Scientist: How does an antibody grip a surface that combines exposed aromatic side chains, open loop backbone and a cluster of acids? That is the problem posed by this site on a TlpA family protein disulfide reductase from Massilia.

The target sequence is: MKFRAARWLSCLAGLVLAGAAHAATVPAPGQQVALPQLAAAAGVSPSLMQGKVVVVAWFASWCPYCMHEAPQLQRLFAANQDRIVVVGVNVEKGDPGQAAKVKEWVARFGWTFPVVLDGTALERVTGKPKGIPSMVVLGRSGVVHQVESGEMLDEDFEDIAAFARREVP

The starting Fv is: VH: QVQLVESGGGLVKPGGSLRLSCAASGFTFSDDYMSWVRQAPGKGLEWVGRITVKSKSYTTDYAAPVKGRFTFSRDDSKNTLYLQMSSLKTEDTALYYCTTEQPLVSLDGPAVQYWGQGTLVTVSS VL: DIQMTQSPSSLSASVGDRVTITCRASQSISYSLNWYQQKPGKAPKFLIYAANRLAGGVPSRFRGSGSGTDFTLTISSLQPEDFATYYCQQLWEYPSTFGQGTKVEIK

Backbone model:
């Protein structure tokens, strides 16, 4: 998987991005994400994110585990609006009918948090996941708390809620 | 070159125990969920269960007919999946395949799923 | 448990024919469906995932469609190597389950 493009990348893994052919990977736990830039890229006001845990979740309308998790993600957000902001990122940019598919998705799962149809600007801030479903959880200052790739279990959502209660009392 | 090689099959009497192994190579074993699927002679495919990865605490799920009798484990340092079978019944007679399961769908290309060639378990008096 | 019912259980076809196999789930599974091809004496081959996406290395004559409870595998122009048994599998919930299989035989 992991790229592919620059000559020193063929000698060593994981270095300076060589060009437009790559997006940075999602940051590791403990690394900083700039919340004002994330908010701008998500098309939301910075005050929406201020002092809250931020959850960024990547999905596609055809993705089975994304569909399975979608109600759980809404329940997490709905129960924790005073502590958690959720931003959905649809990965189907450029696919025919993307907007209609996402509209149907949002209606089907009752999502009430923002969904970004073009994740390009957001991914410059958060990095790009290797696959879906994927989730990044940021603390109230933008420090990466956890990164989830693949199937999300009920206890994963419970852990996020518990973290948010600690982070934003 | 990806390979999954099952071993440990054989003839066992009802009530007996058997341990199957699945040796993996050619991919990052520790990133993939693993499953066992069985096929009784002349019959269709039957999902036996799956085991997750370290970051998901190696949780397992089993099909009802084997729950309580079969236990999955894995050793990521040896790239090996295990199936411990106990209280075996004649209806457990099958070719047992190990396979990868895809909880994460890659954005960089089409998905792949690897299968072994299977190891035969015969439960007979 | 979610039951998967395939039809037909078998069919006979000639090279070049369009072949359609159906799979019905006992409850909605959204797009959480795989298709597999199995030849006698061989392990199953991963064919389609997410109901309609081709697995790596699978020829474009294979097409998956459907969502919810009703799914279809179509082979647009049957080739000699396509005579096999085809299985659907749901991954919506555990335990995962397979259909009974559809055998495609040479006419």
């Amino acid at each position: 998987m992991k790229f592919r493009a620059a000559r020193w990348l063929s000698c060593l893994a994981g270095l300076v991005l060589a060009g437009a052919a790559h997006a940075a990977t999602v940051p590791a736990p403990g690394q900083q994400v700039a919340l004002p830039q994330l908010a701008a890229a998500a098309g939301v006001s910075p005050s929406l994110m201020q002092g809250k845990v931020v959850v960024v979740a990547w999905f596609a309308s055809w993705c089975p585990y994304c569909m399975h998790e979608a109600p759980q993600l809404q329940r997490l957000f709905a129960a924790n609006q005073d502590r958690i902001v959720v931003v959905g990122v649809n990965v189907e940019k450029g696919d025919p009918g993307q907007a209609a598919k996402v509209k149907e998705w949002v209606a089907r799962f009752g999502w009430t948090f923002p969904v970004v149809l073009d994740g390009t600007a957001l991914e410059r801030v958060t990095g790009k996941p290797k696959g879906i479903p994927s989730m990044v959880v940021l603390g109230r200052s933008g420090v990466v708390h956890q990164v989830e790739s693949g199937e999300m279990l009920d206890e994963d959502f419970e852990d996020i809620a518990a973290f948010a209660r600690r982070e934003v009392p | 070159q990806v390979q999954l090689v099952e071993s440990g099959g054989g003839l066992v009497k009802p009530g007996g125990s058997l341990r199957l192994s699945c040796a993996a190579s050619g991919f990052t074993f520790s990133d993939d969920y693993m499953s066992w699927v069985r096929q009784a002679p002349g019959k269709g495919l039957e999902w036996v269960g799956r085991i997750t990865v370290k970051s998901k605490s190696y949780t397992t799920d089993y099909a009802a007919p084997v729950k309580g009798r079969f236990t999955f484990s894995r050793d990521d340092s040896k790239n090996t999946l295990y199936l411990q079978m106990s209280s075996l019944k004649t209806e457990d007679t099958a070719l047992y395949y190990c396979t990868t399961e895809q909880p994460l769908v890659s954005l960089d290309g089409p998905a792949v799923q690897y299968w072994g060639q299977g190891t035969l378990v015969t439960v007979s008096s | 448990d979610i039951q998967m019912t395939q039809s037909p259980s078998s069919l006979s076809a000639s090279v070049g024919d369009r072949v359609t196999i159906t799979c019905r789930a006992s409850q909605s599974i959204s797009y959480s469906l795989n298709w597999y091809q199995q030849k006698p004496g061989k392990a199953p081959k991963f064919l389609i995932y997410a109901a309609n996406r081709l697995a790596g290395g699978v020829p474009s004559r294979f097409r998956g469609s459907g969502s919810g409870t009703d799914f279809t595998l179509t082979i647009s122009s049957l080739q000699p190597e396509d005579f096999a048994t085809y299985y659907c599998q749901q991954l919506w919930e555990y335990p995962s389950t397979f259909g009974q299989g559809t055998k495609v035989e040479i006419k």

Colleague: The structures and outcomes here are all computed, with none measured in an assay. Numbering runs sequentially along each chain, and residues without a VH or VL label belong to the target.

Scientist: What about VH Val105 to Tyr? This CDR-H3 valine rests against Trp62 and makes a backbone hydrogen bond with Ile132.

Colleague: That candidate scores above the starting design and becomes the template, the best so far. Tyrosine keeps both contacts and extends across Cys63, Pro64 and Tyr65. Its broad ring probably covers surface that valine cannot reach.

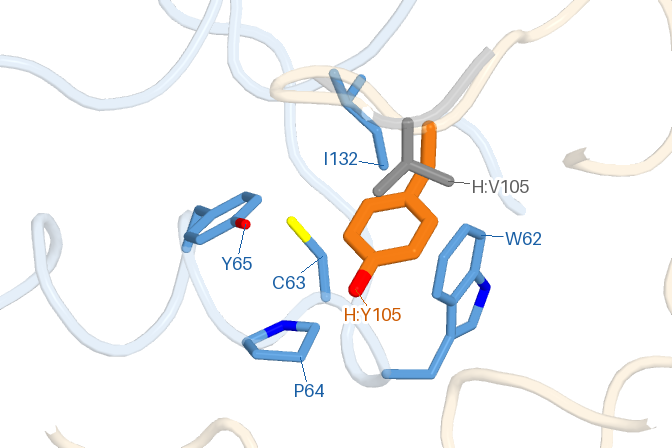
VH Val105 to Tyr near Trp62, Cys63, Pro64, Tyr65 and Ile132, with the old side chain gray, the new one orange and target residues blue. Dashes in these pictures mark polar contacts in a single prediction; the description keeps to bonds found in a majority of the models.

Scientist: And VH Arg50 to Gly with VH Leu104 to Lys? The CDR-H2 arginine forms a salt bridge with Glu151, while the leucine lies against Gly131, Ile132 and Ser149.

Colleague: The pair scores far below the template. Glycine makes no lasting contact, and lysine hydrogen-bonds to Ser149 and touches Gly150. Losing the arginine or crowding a charge into the leucine's place could be responsible, but the effects cannot be separated.

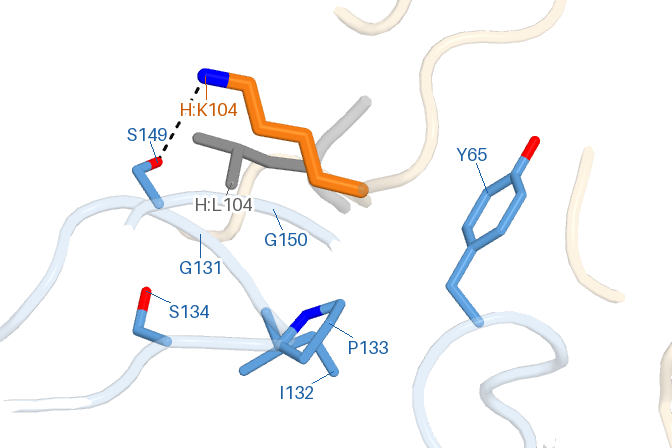
VH Leu104 to Lys, with Gly131, Ile132, Ser149 and Gly150 among the target residues shown.

Scientist: Take VH Gln102 to Asn with VH Gly109 to Glu, both in CDR-H3. The glutamine grazes Tyr65, and the glycine has no regular partner.

Colleague: Together they score above the template and are carried forward. Asparagine still just grazes Tyr65, and glutamate finds no partner. Elsewhere, VH Tyr33 gains a hydrogen bond to Glu151 and VH Pro103 meets Tyr65, though a VL Arg53 salt bridge to Asp95 disappears. The loop may settle differently, but neither substitution can be credited alone.

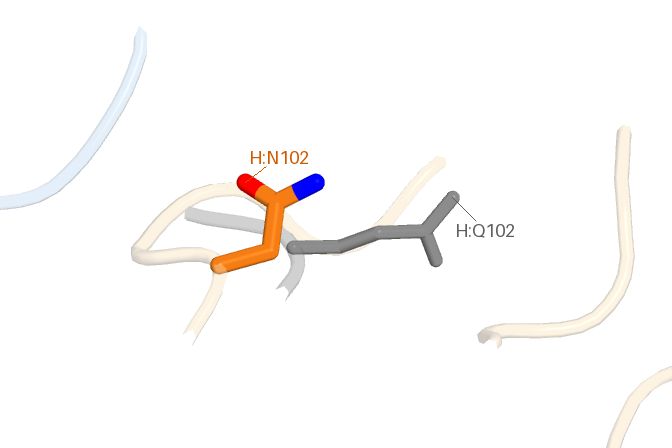
VH Gln102 to Asn, with no target residue near enough to draw.

Scientist: What if VH Arg50, paired with Glu151, goes to Lys?

Colleague: The candidate scores level with the template, so arginine stays. Lysine forms the same salt bridge, suggesting that either positive group serves.

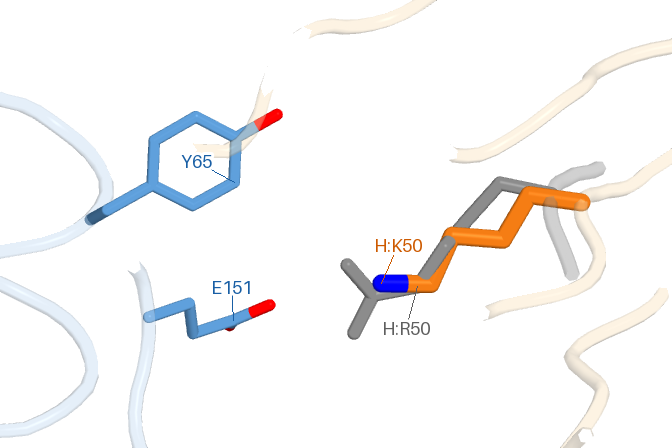
VH Arg50 to Lys beside Tyr65 and Glu151.

Scientist: How about VH Asn102 to Trp, where asparagine only brushes Tyr65?

Colleague: It scores far below the template. The tryptophan's backbone hydrogen-bonds to Tyr65, but VH Glu101 and VH Pro103 stop packing against that residue. The bulky ring probably distorts the loop at its neighbours' expense.

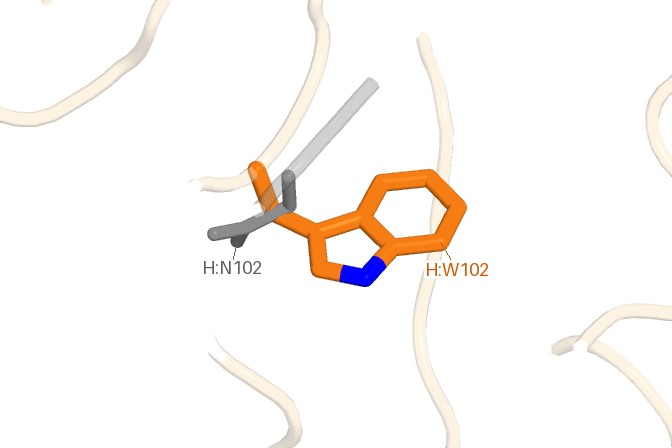
VH Asn102 to Trp, with no target residue within drawing range.

Scientist: VH Lys56 in CDR-H2 forms salt bridges with Glu148 and Asp156, hydrogen-bonds to the Glu151 backbone and touches Leu153. What does VH Lys56 to Ile do?

Colleague: It scores about even, and the template keeps lysine. Isoleucine lies against Glu151, Met152 and Leu153, while CDR-H3 contacts shift and VH Asp108 gains a salt bridge to Lys128. These gains may offset the lost charge pairs.

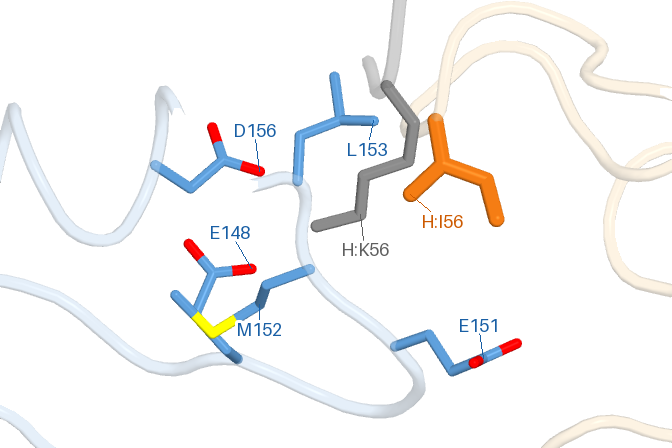
VH Lys56 to Ile among Glu148, Glu151, Met152, Leu153 and Asp156.

Scientist: In the same loop, what about VH Thr52 to Asp? The threonine makes only glancing contact with Leu153.

Colleague: This one scores far below the template. Aspartate has no stable target contact, and losses elsewhere include the backbone hydrogen bond between VH Pro103 and Glu151. An extra negative charge near the target's acidic stretch may shift the fit.

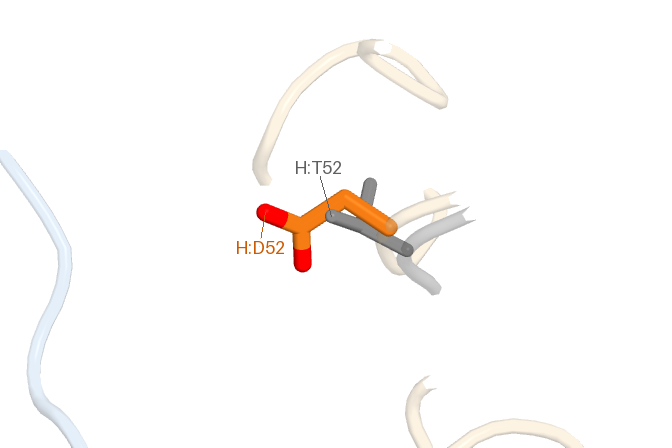
VH Thr52 to Asp, with the old binder overlaid on the new pose and no target residue close enough to show.

Scientist: In CDR-L3, consider VL Trp92 to Phe. The tryptophan sits against Met67, and its backbone hydrogen-bonds to His68.

Colleague: Phenylalanine scores above the template and is adopted. It preserves both interactions and adds packing against Arg108. The smaller ring may fit more easily between these two helical side chains.

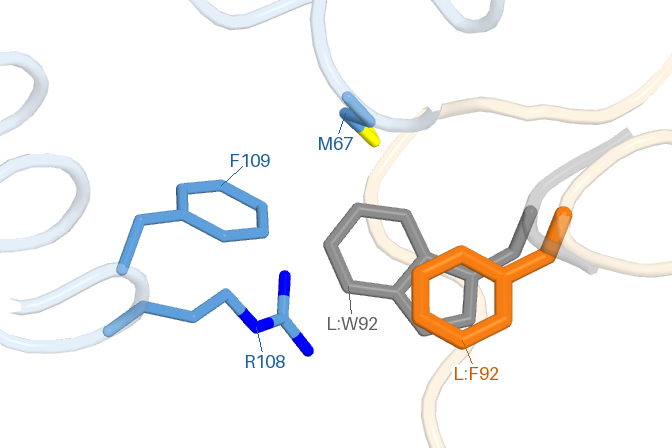
VL Trp92 to Phe near Met67, Arg108 and Phe109.

Scientist: What about VH Leu104 to Glu? Leucine now contacts Gly131, Ile132, Ser149 and Gly150.

Colleague: That scores much the same as the template, which retains leucine. Glutamate keeps most of the packing and hydrogen-bonds to the Gly131 backbone, while VH Arg50 loses its salt bridge with Glu151. The position apparently need not be hydrophobic.

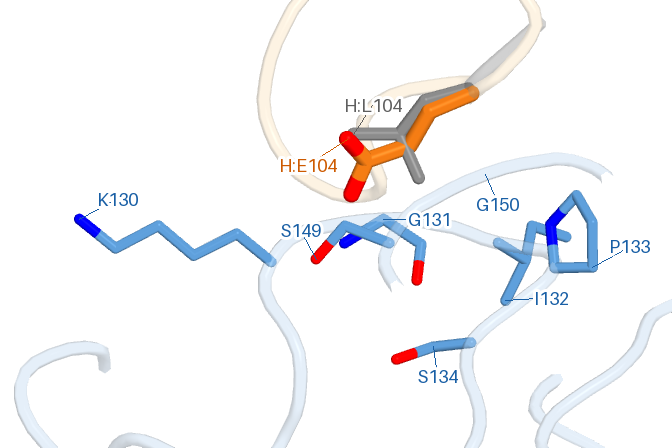
VH Leu104 to Glu near Gly131, Ile132, Ser149 and Gly150.

Scientist: And VH Ser106 to Asn with VL Ser28 to Gln? The first serine skims Lys130 and Gly131, and the second, in CDR-L1, skims Arg108.

Colleague: They score on a par with the template and are left out. Asparagine remains peripheral, while glutamine leans on Arg108 and hydrogen-bonds to it through its backbone. Such edge contacts may add little over solvation by water.

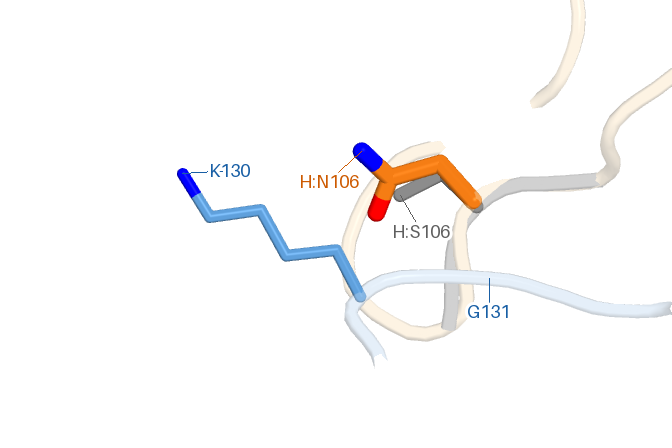
VH Ser106 to Asn beside Lys130 and Gly131.

Scientist: How does VL Ser32 to Ala fare? This CDR-L1 serine rests on Pro64.

Colleague: It scores above the template and is kept. Alanine touches both Pro64 and Met67, and the VL Ser28 backbone gains a hydrogen bond to Arg108. A methyl group likely suits this nonpolar spot better than a hydroxyl does.

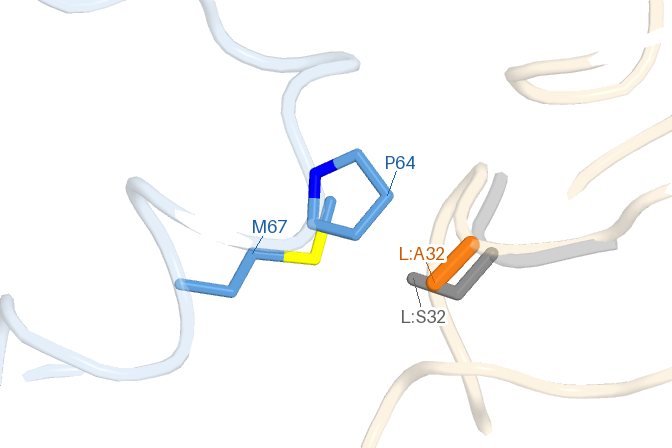
VL Ser32 to Ala against Pro64 and Met67.

Scientist: Next door, VL Tyr31 lies against Trp62. What about VL Tyr31 to Leu?

Colleague: The two score alike, so tyrosine remains. Leucine also covers Trp62, suggesting that an aromatic ring is optional. The Arg108 packing by VL Phe92 and the backbone bond from VL Ser28 disappear without evident cost.

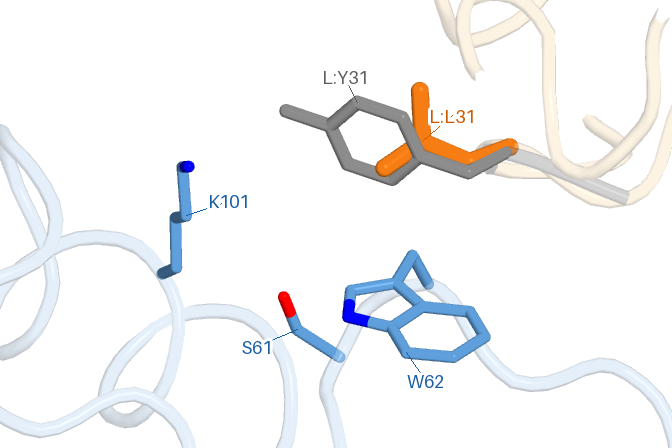
VL Tyr31 to Leu near Ser61, Trp62 and Lys101.

Scientist: And VL Ala32 to Thr, where alanine meets Pro64 and Met67?

Colleague: Threonine scores below the template. It touches the same residues, but VH Tyr105 loses contact with Cys63, and VH Ser57 loses its hydrogen bond to Glu155. As with serine, the hydroxyl may be unwelcome, and the branch may crowd the fit.

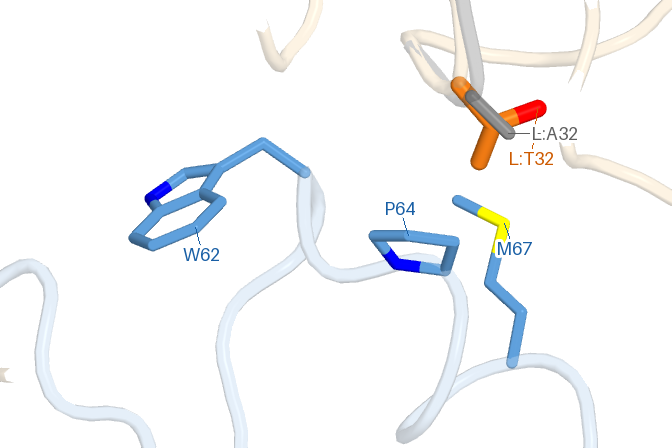
VL Ala32 to Thr near Trp62, Pro64 and Met67.

Scientist: Consider VH Pro103 to Phe with VL Arg53 to Ser. The proline touches Tyr65 and shares a backbone hydrogen bond with Glu151, while the CDR-L2 arginine lies on Trp62.

Colleague: The combination scores far below the template. Phenylalanine contacts Tyr65 and Gly150 but lacks the backbone bond, and serine no longer holds Trp62. A less constrained loop or a more exposed tryptophan could explain it, with neither substitution isolated.

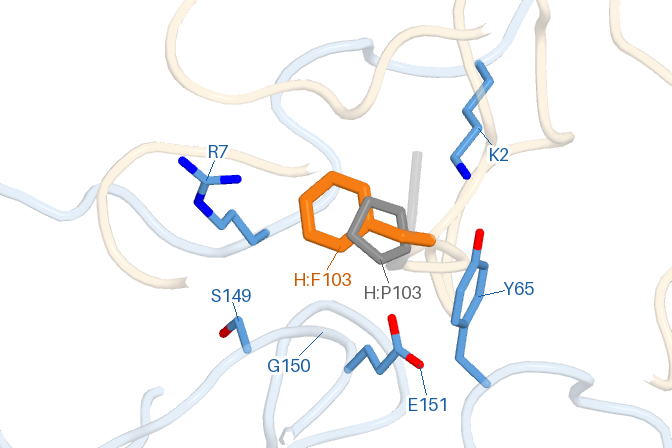
VH Pro103 to Phe, with Tyr65, Ser149, Gly150 and Glu151 among the target residues shown.

Scientist: What about VH Asp108 to Ile? This CDR-H3 aspartate hardly reaches Lys130.

Colleague: It scores neither above nor below the template, so aspartate stays. Isoleucine packs against Lys130, but contact with a flexible surface lysine probably adds little.

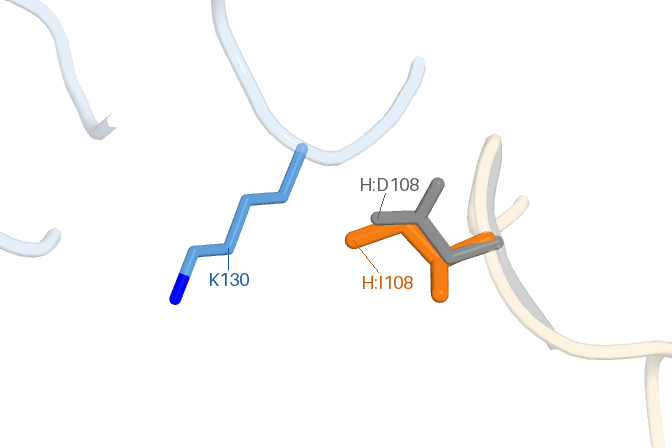
VH Asp108 to Ile beside Lys130.

Scientist: Which design is best overall?

Colleague: The one combining VH Gln102 to Asn, VH Val105 to Tyr, VH Gly109 to Glu, VL Ser32 to Ala and VL Trp92 to Phe. It scores far above the start, with a confidently predicted interface.

Its sequence is: VH: QVQLVESGGGLVKPGGSLRLSCAASGFTFSDDYMSWVRQAPGKGLEWVGRITVKSKSYTTDYAAPVKGRFTFSRDDSKNTLYLQMSSLKTEDTALYYCTTENPLYSLDEPAVQYWGQGTLVTVSS VL: DIQMTQSPSSLSASVGDRVTITCRASQSISYALNWYQQKPGKAPKFLIYAANRLAGGVPSRFRGSGSGTDFTLTISSLQPEDFATYYCQQLFEYPSTFGQGTKVEIK

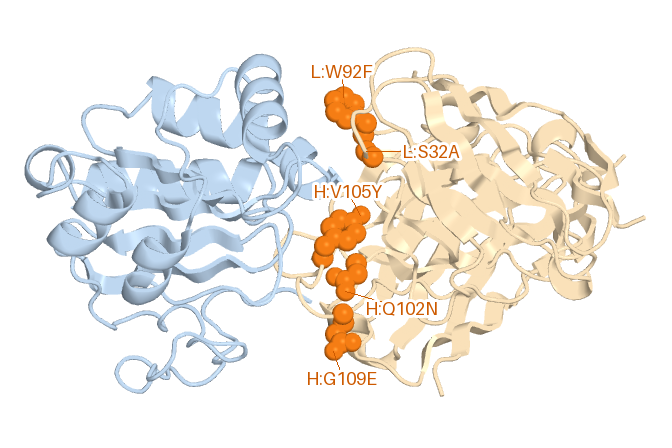
The final complex, with the target pale blue, the binder pale orange and the side chains changed from the start as orange spheres.

Scientist: So what does this target want from a binder?

Colleague: The predictions favor close coverage of Trp62 through Met67: a broad tyrosine ring at VH position 105, a small nonpolar alanine at VL position 32, and phenylalanine over tryptophan at VL position 92. Backbone hydrogen bonds also carry the modelled interface, linking VH Pro103 to Glu151, VH Tyr105 to Ile132 and VH Leu107 to Lys130. There is latitude at VH positions 50, 56, 104 and 108 and at VL position 31.

The predictions disfavor a bulky ring at VH position 102, an acid at VH position 52 and threonine at VL position 32. They also argue against pairing VH Gly50 with VH Lys104, or VH Phe103 with VL Ser53.